Mutations in a nanobody designed against the GspE N-terminal domain

The target was a bacterial type II secretion system protein GspE N-terminal domain-containing protein.

Target sequence: MEQEFNPQFQKIGDILVHEGKISDSQLNSALAEQKVRKEKLGTVLLDQGLITEEDLVKVYSMQLGYELASDEALFSADPEVVQTIPEDFARQNMVLALRKSDTTIVIAMEDPEDLVAIDSLKRLTSLNPEVLVASPSGLNRALDQIYGKIRQAGESRRSSRKYQNYFWR

Starting nanobody, numbered sequentially like the target: DVQLVESGGGVVQPGGSLRLSCVASGYTISDYKHGWYRQAPGKEREKVAHIGRNGGTLYADSAKGRFTISRDESKNTVYLQMNSLRPEDTAAYYCRAYSGLIGPDYWGQGTLVTVSS

In silico complex, binder last:
Amino acid sequence: MEQEFNPQFQKIGDILVHEGKISDSQLNSALAEQKVRKEKLGTVLLDQGLITEEDLVKVYSMQLGYELASDEALFSADPEVVQTIPEDFARQNMVLALRKSDTTIVIAMEDPEDLVAIDSLKRLTSLNPEVLVASPSGLNRALDQIYGKIRQAGESRRSSRKYQNYFWR
Amino acid sequence: DVQLVESGGGVVQPGGSLRLSCVASGYTISDYKHGWYRQAPGKEREKVAHIGRNGGTLYADSAKGRFTISRDESKNTVYLQMNSLRPEDTAAYYCRAYSGLIGPDYWGQGTLVTVSS
Repeated sequence: MEQEFNPQFQKIGDILVHEGKISDSQLNSALAEQKVRKEKLGTVLLDQGLITEEDLVKVYSMQLGYELASDEALFSADPEVVQTIPEDFARQNMVLALRKSDTTIVIAMEDPEDLVAIDSLKRLTSLNPEVLVASPSGLNRALDQIYGKIRQAGESRRSSRKYQNYFWR
Repeated sequence: DVQLVESGGGVVQPGGSLRLSCVASGYTISDYKHGWYRQAPGKEREKVAHIGRNGGTLYADSAKGRFTISRDESKNTVYLQMNSLRPEDTAAYYCRAYSGLIGPDYWGQGTLVTVSS
């Protein structure tokens, strides 16, 4: 009888093999390179082109027990909730507010272990952060799209008012 | 090529101060998170101080009120100001630069701090 696989008790490499993202042979080769490079296994595998960023984030989600924020979740973020976090802060810390309740705010983060960013979010929002993990590229695309729309809407209103006053005075 | 070079360690009396420097090359310091870690003989390496990309800081309880992490982007350098040093602060101190859960994770080779009479 085979033992049930529990990702929270497994190394990243073993989860990647179990998920069919790499072979045992590819894992062993990457471990040998990791020993030489002194880098995280995930970074080695990314550089070798064997996994994607999304593959790695999903595996970390499984190992660490953080819920994954899918691209769909990121692009569905509520603009009113997003605006509670200044754009500069969101980009520098690689975070995106998704939704909130009276007491909590759900935050997608590149690094869910970034306690400094989490503490800052708690102070900024006066809410308890609930953290999801998201890929860096997914976050960058969502930040660009959502904050871009907010800026464009704000610039259009300001530009229209400024342009109306200038030319029709 | 990324390198982190720590300096500023030495021997100091209890109650004294030291300023550690971590000179970074091969990357822009504001693109990374940084931490100072220490490892005393026979003990596990432990985080002492952390500075995020936005300049926010966090300290281990053993360091609060005595140590200050900072950075100077113009010199591409991260600092640890250590005040009111105690014998239990004796350790090798390491600078770490990392981008997050995914991506590069770099360590310096360490600088030794000895606090003794």

All structures were predicted, and each effect came from comparing modelled interfaces rather than from measurement.

The first trial changed the binder's CDR3 residue Tyr98 to Arg, and the models made the target a far tighter partner. The starting design had no reliable pose, whereas Arg98 formed a salt bridge with target Asp111. A positive charge beside this acidic loop probably anchored the binder. The variant became the running best.

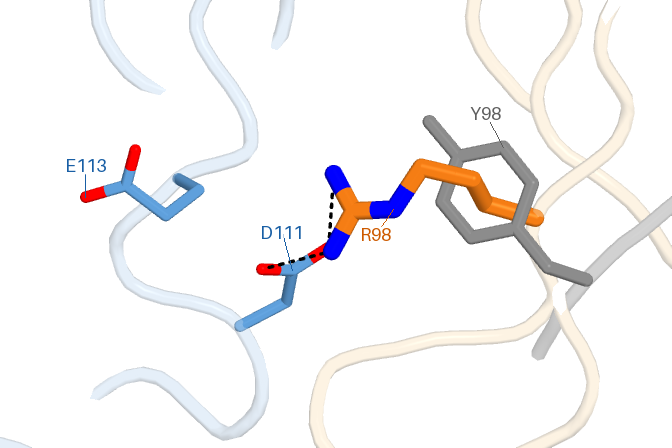
Tyr98 to Arg near target Asp111 and Glu113, with the old side chain gray, the new one orange and target residues blue. These views use one predicted model apiece and draw its polar contacts as dashes; only those that persist from model to model count as bonds in the text.

Lys33 to Ile in CDR1 came together with Gly52 to Ser in CDR2. Judged against the running best, the predicted hold was far looser. Lys33 had formed salt bridges with target Asp111 and Asp114, and Gly52 had grazed Val116, but the variant could not be placed reliably. Lost charge was a plausible cause, though either mutation could have contributed. Both were discarded.

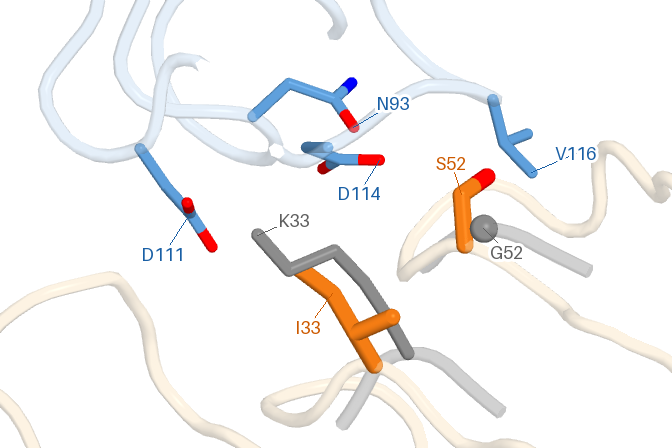
Lys33 to Ile and Gly52 to Ser, with target Asn93, Asp111, Asp114 and Val116.

Lys33 to Met, tried alone, pushed predicted binding downward and was rejected. Methionine still lay against target Asp114 but could not form the salt bridges, and binder Leu101 lost its packing against Glu110. A side chain of similar length was apparently insufficient without the charge.

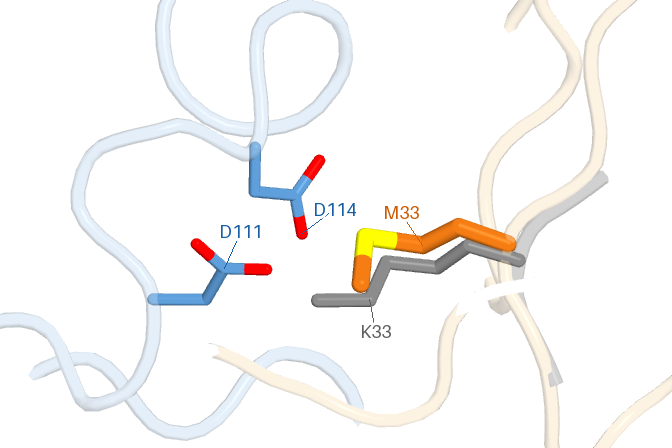
Lys33 to Met, with target Asp111 and Asp114.

Ser99 to Asp and Ile102 to Phe, both in CDR3, together strengthened predicted binding and were carried forward. Asp99, like serine, only brushed target Glu110. Phe102 kept isoleucine's contacts with the largely hydrophobic patch of Glu53, Leu56, Val57, Tyr60 and Pro136, reached Glu110 and Ser135, and added a backbone hydrogen bond to Glu110. Binder Gly100 gained a backbone hydrogen bond to target Lys40, and Leu101 reached Leu64. The loop seemed better seated, but the trial did not separate the mutations.

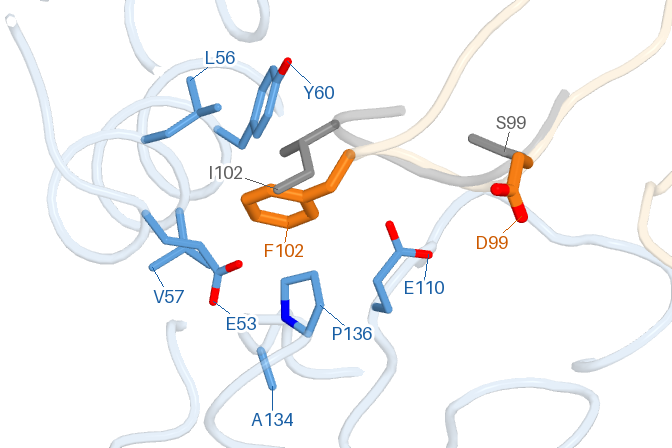
Ser99 to Asp and Ile102 to Phe, with target Glu53, Leu56, Val57, Tyr60, Glu110 and Pro136.

The predicted affinity conferred by Arg98 to His trailed that of the running best by a wide margin. The salt bridge to target Asp111 gave way to a glancing contact, probably because histidine is shorter and mostly uncharged. Arg98 stayed.

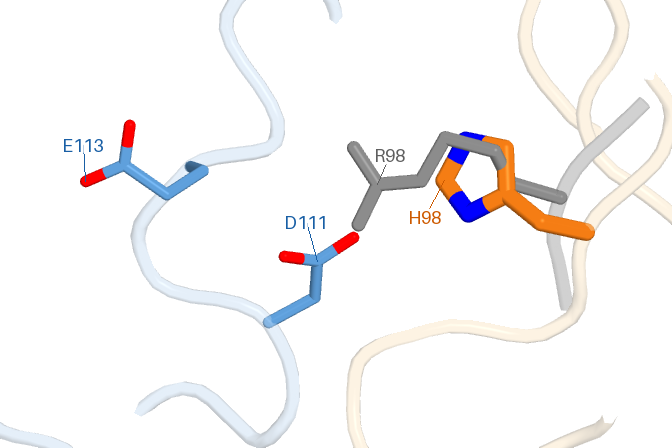
Arg98 to His, with target Asp111 and Glu113.

The Phe102 to Leu variant showed no clear predicted gain or loss and was not adopted. Leucine covered the same hydrophobic patch but gave up target Glu110 and Ser135. The Gly100 bond to Lys40, the Leu101 contact with Leu64 and a hydrogen bond from binder Arg53 to the target's Gln92 backbone also disappeared. Covering the patch thus seemed to matter more than these extra contacts or an aromatic ring.

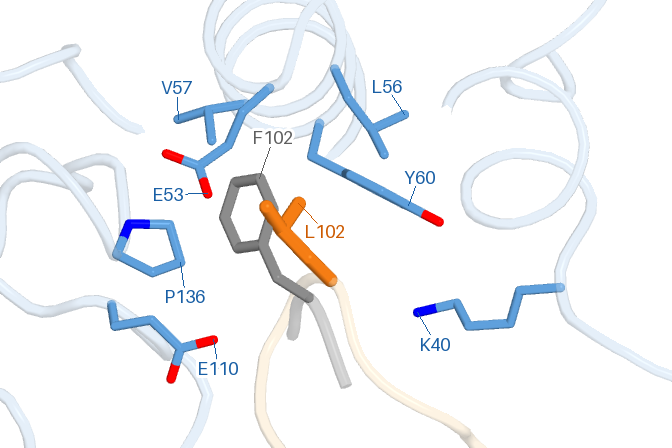
Phe102 to Leu, with target Leu56, Val57, Tyr60, Glu110 and Pro136.

With Leu58 to Arg in CDR2 and Arg98 to Gln in CDR3, the target became a far looser partner in the models. Leu58 had rested against target Leu115 and Asp119, and Arg58 kept Leu115 while forming a salt bridge with Asp119. Gln98, however, made no stable contact. The pose shifted, and binder Leu101 and Phe102 lost Leu64 and Ser135, respectively. The histidine result pointed to the missing Asp111 salt bridge, but Arg58 was not tested alone. Neither mutation was kept.

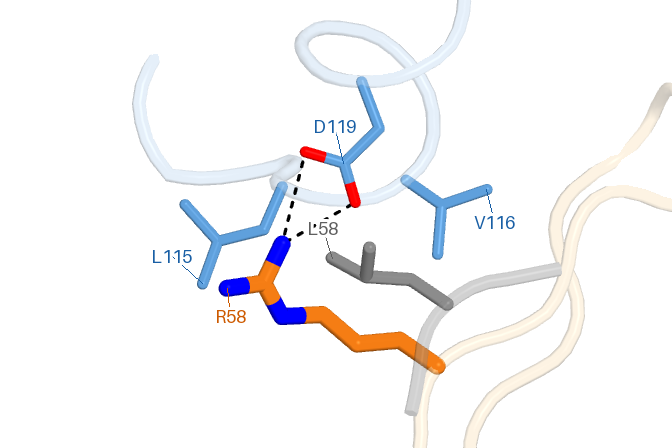
Leu58 to Arg, with target Leu115, Val116 and Asp119.

Asp105 to Ile, in CDR3, left the predicted hold far looser than that of the running best and was dropped. Aspartate had only skimmed target Lys40, yet isoleucine yielded no dependable pose. So light a contact did not explain the loss, though the acid may have supported the loop's shape or complemented the lysine's charge.

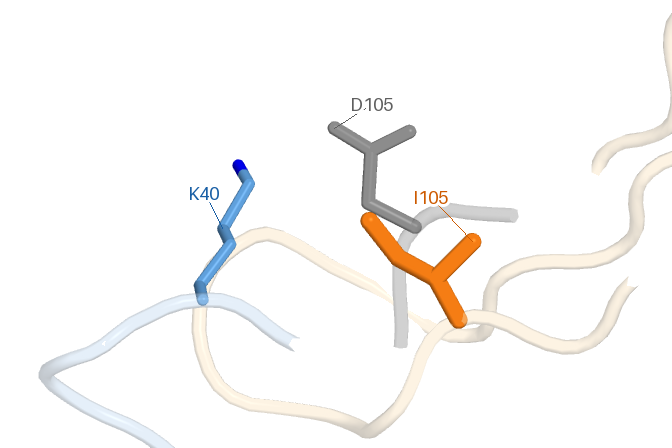
Asp105 to Ile, with target Lys40.

Gly56 to Trp, in CDR2, moved predicted binding essentially nowhere. Glycine had lightly touched target Val116, while tryptophan lay against Ser120 and Arg123. The site evidently had room for a large ring, but these polar neighbors seemed to offer it little. Gly56 was retained.

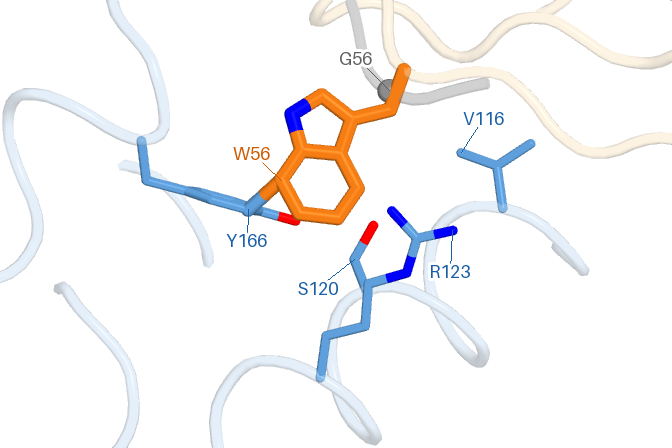
Gly56 to Trp, with target Val116, Ser120, Arg123 and Tyr166.

Gly100 to Lys, in CDR3, greatly weakened predicted binding and was rejected. The glycine backbone had hydrogen bonded to target Lys40, and with lysine no trustworthy pose emerged. The loop may have needed glycine's small size or flexibility, or the new charge may have been repelled by Lys40.

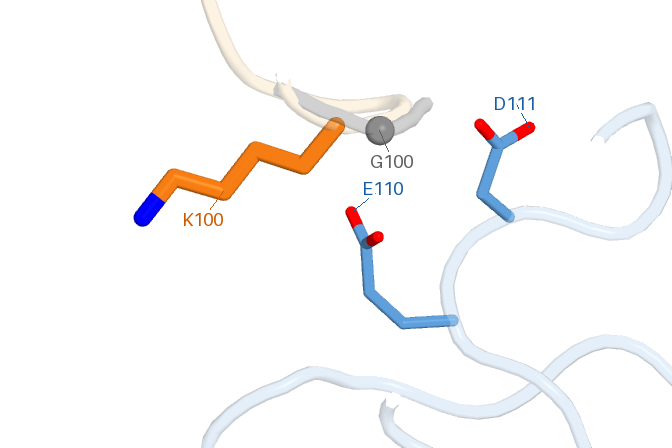
Gly100 to Lys, with target Glu110 and Asp111.

The predicted affinity with Phe102 to Arg fell far below that of the running best. Phenylalanine had covered target Leu56, Val57, Tyr60 and Pro136, whereas the arginine variant had no reliable placement. Burying a charge on this patch was probably too costly, despite the nearby Glu53 and Glu110. Phe102 stayed.

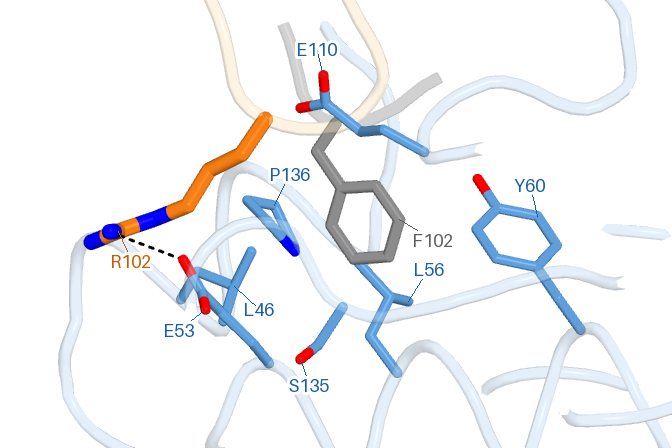
Phe102 to Arg, with target Glu53, Leu56, Tyr60, Glu110 and Pro136.

The Leu101 to Lys variant, also in CDR3, was predicted to bind far worse and was dropped. Leucine had nestled against target Tyr60, Leu64, Glu110, Asp111 and Pro112. Lysine kept the backbone hydrogen bonds to Lys40 and Glu110 and added a salt bridge with Glu113, but lost Leu64 and Pro112, while binder Phe102 lost Glu53. The new ion pair apparently could not replace the hydrophobic packing.

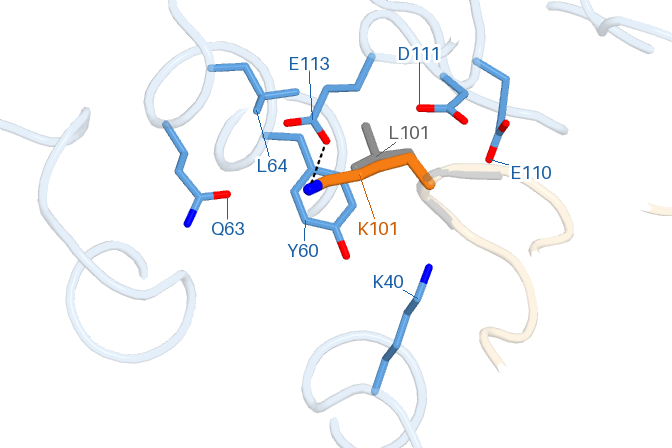
Leu101 to Lys, with target Lys40, Tyr60, Leu64, Glu110, Asp111 and Glu113.

With Asp105 to Glu, the target remained about as tight a partner in the models, and the mutation was not adopted. Glutamate grazed target Lys40 as aspartate had, and binder Asn54 gained a hydrogen bond to Gln92. Set beside the isoleucine result, this suggested that charge or polarity mattered more here than length.

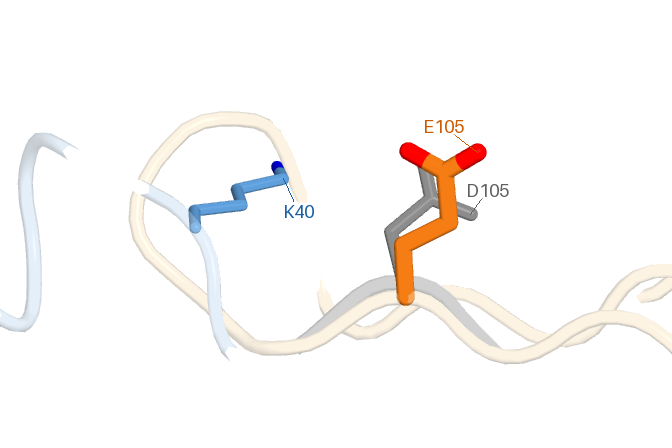
Asp105 to Glu, with target Lys40.

Phe102 to Leu was next combined with Gly103 to Asn in CDR3, and the predicted hold was looser than that of the running best. Leu102 again covered the patch without target Glu110 or Ser135, and Asn103 kept glycine's backbone hydrogen bond to Lys40. Binder Gly100 lost its bond to Lys40, and Leu101 lost Leu64 and Asp111. Since Leu102 alone had been neutral, Asn103 was the likelier cause, perhaps by constraining the loop. Both were discarded.

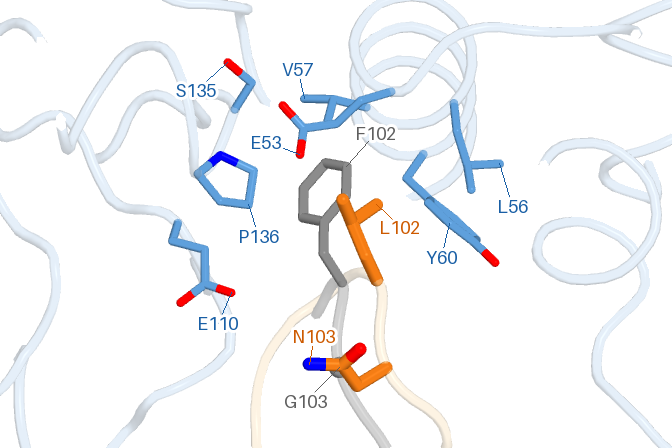
Phe102 to Leu and Gly103 to Asn, with target Glu53, Leu56, Val57, Tyr60 and Pro136.

Leu101 to Val lowered predicted binding and was rejected. Valine still met target Tyr60, Leu64, Asp111 and Pro112, but lost Glu110, and a backbone hydrogen bond to Tyr60 replaced those to Lys40 and Glu110. Binder His50 gained Leu115, while Arg53, Gly100 and Phe102 lost their contacts with Gln92, Lys40 and Glu53, respectively. The shorter side chain probably seated the loop less well.

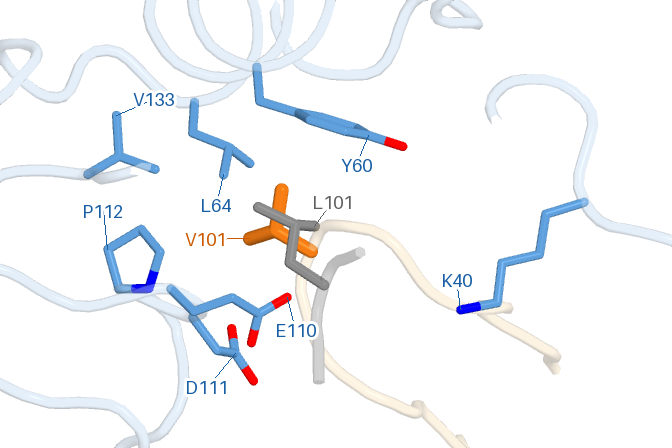
Leu101 to Val, with target Lys40, Tyr60, Leu64, Glu110, Asp111 and Pro112.

Leu58 to Val, in CDR2, strengthened predicted binding, and the variant became the running best. Valine kept the contacts with target Leu115 and Asp119 and added Val116, although binder Arg53 lost its bond to Gln92. The compact side chain seemed to fit this helix more closely.

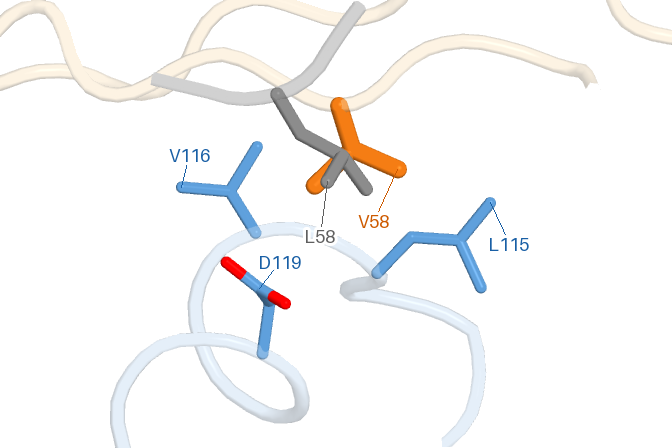
Leu58 to Val, with target Leu115, Val116 and Asp119.

The affinity predicted for Phe102 to Tyr fell short of the running best, so Phe102 remained. Tyrosine kept most of the patch and the backbone hydrogen bond to target Glu110, but lost Glu53 and Ser135. Its hydroxyl may have been too polar or bulky for the site.

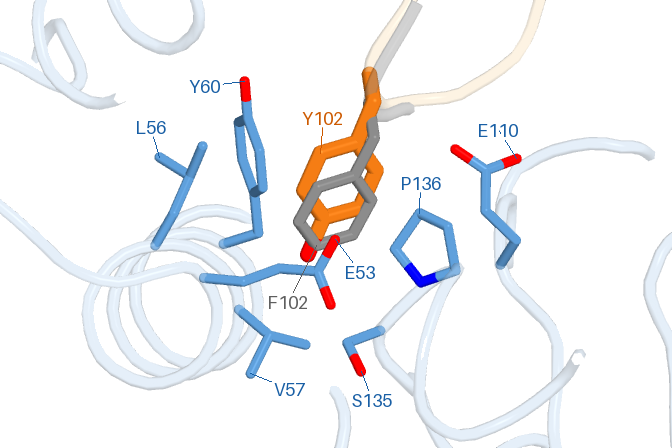
Phe102 to Tyr, with target Glu53, Leu56, Val57, Tyr60, Glu110, Ser135 and Pro136.

The best design overall carried Leu58 to Val, Tyr98 to Arg, Ser99 to Asp and Ile102 to Phe. It had a confidently modelled interface and was predicted to bind far better than the start.

Final sequence: DVQLVESGGGVVQPGGSLRLSCVASGYTISDYKHGWYRQAPGKEREKVAHIGRNGGTVYADSAKGRFTISRDESKNTVYLQMNSLRPEDTAAYYCRARDGLFGPDYWGQGTLVTVSS

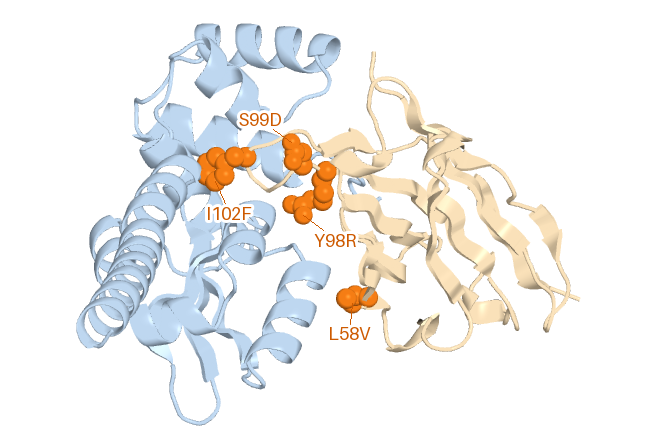
The final complex, with the target pale blue, the binder pale orange and side chains that differ from the start as orange spheres.

For this target, the predictions favored positive charges at binder Lys33 and Arg98, facing the acidic loop around Asp111 and Asp114. They favored hydrophobic side chains at the CDR3 tip: leucine at 101 against target Tyr60, Leu64 and Pro112, and phenylalanine or leucine at 102 against Leu56, Val57, Tyr60 and Pro136. Glycine was preferred at 100 and probably 103, an acid at 105 near target Lys40, and valine at 58 against Leu115 and Val116. They disfavored removing either positive charge, placing one at 100 to 102, shortening 101, adding a hydroxyl to the ring at 102 or making 105 hydrophobic.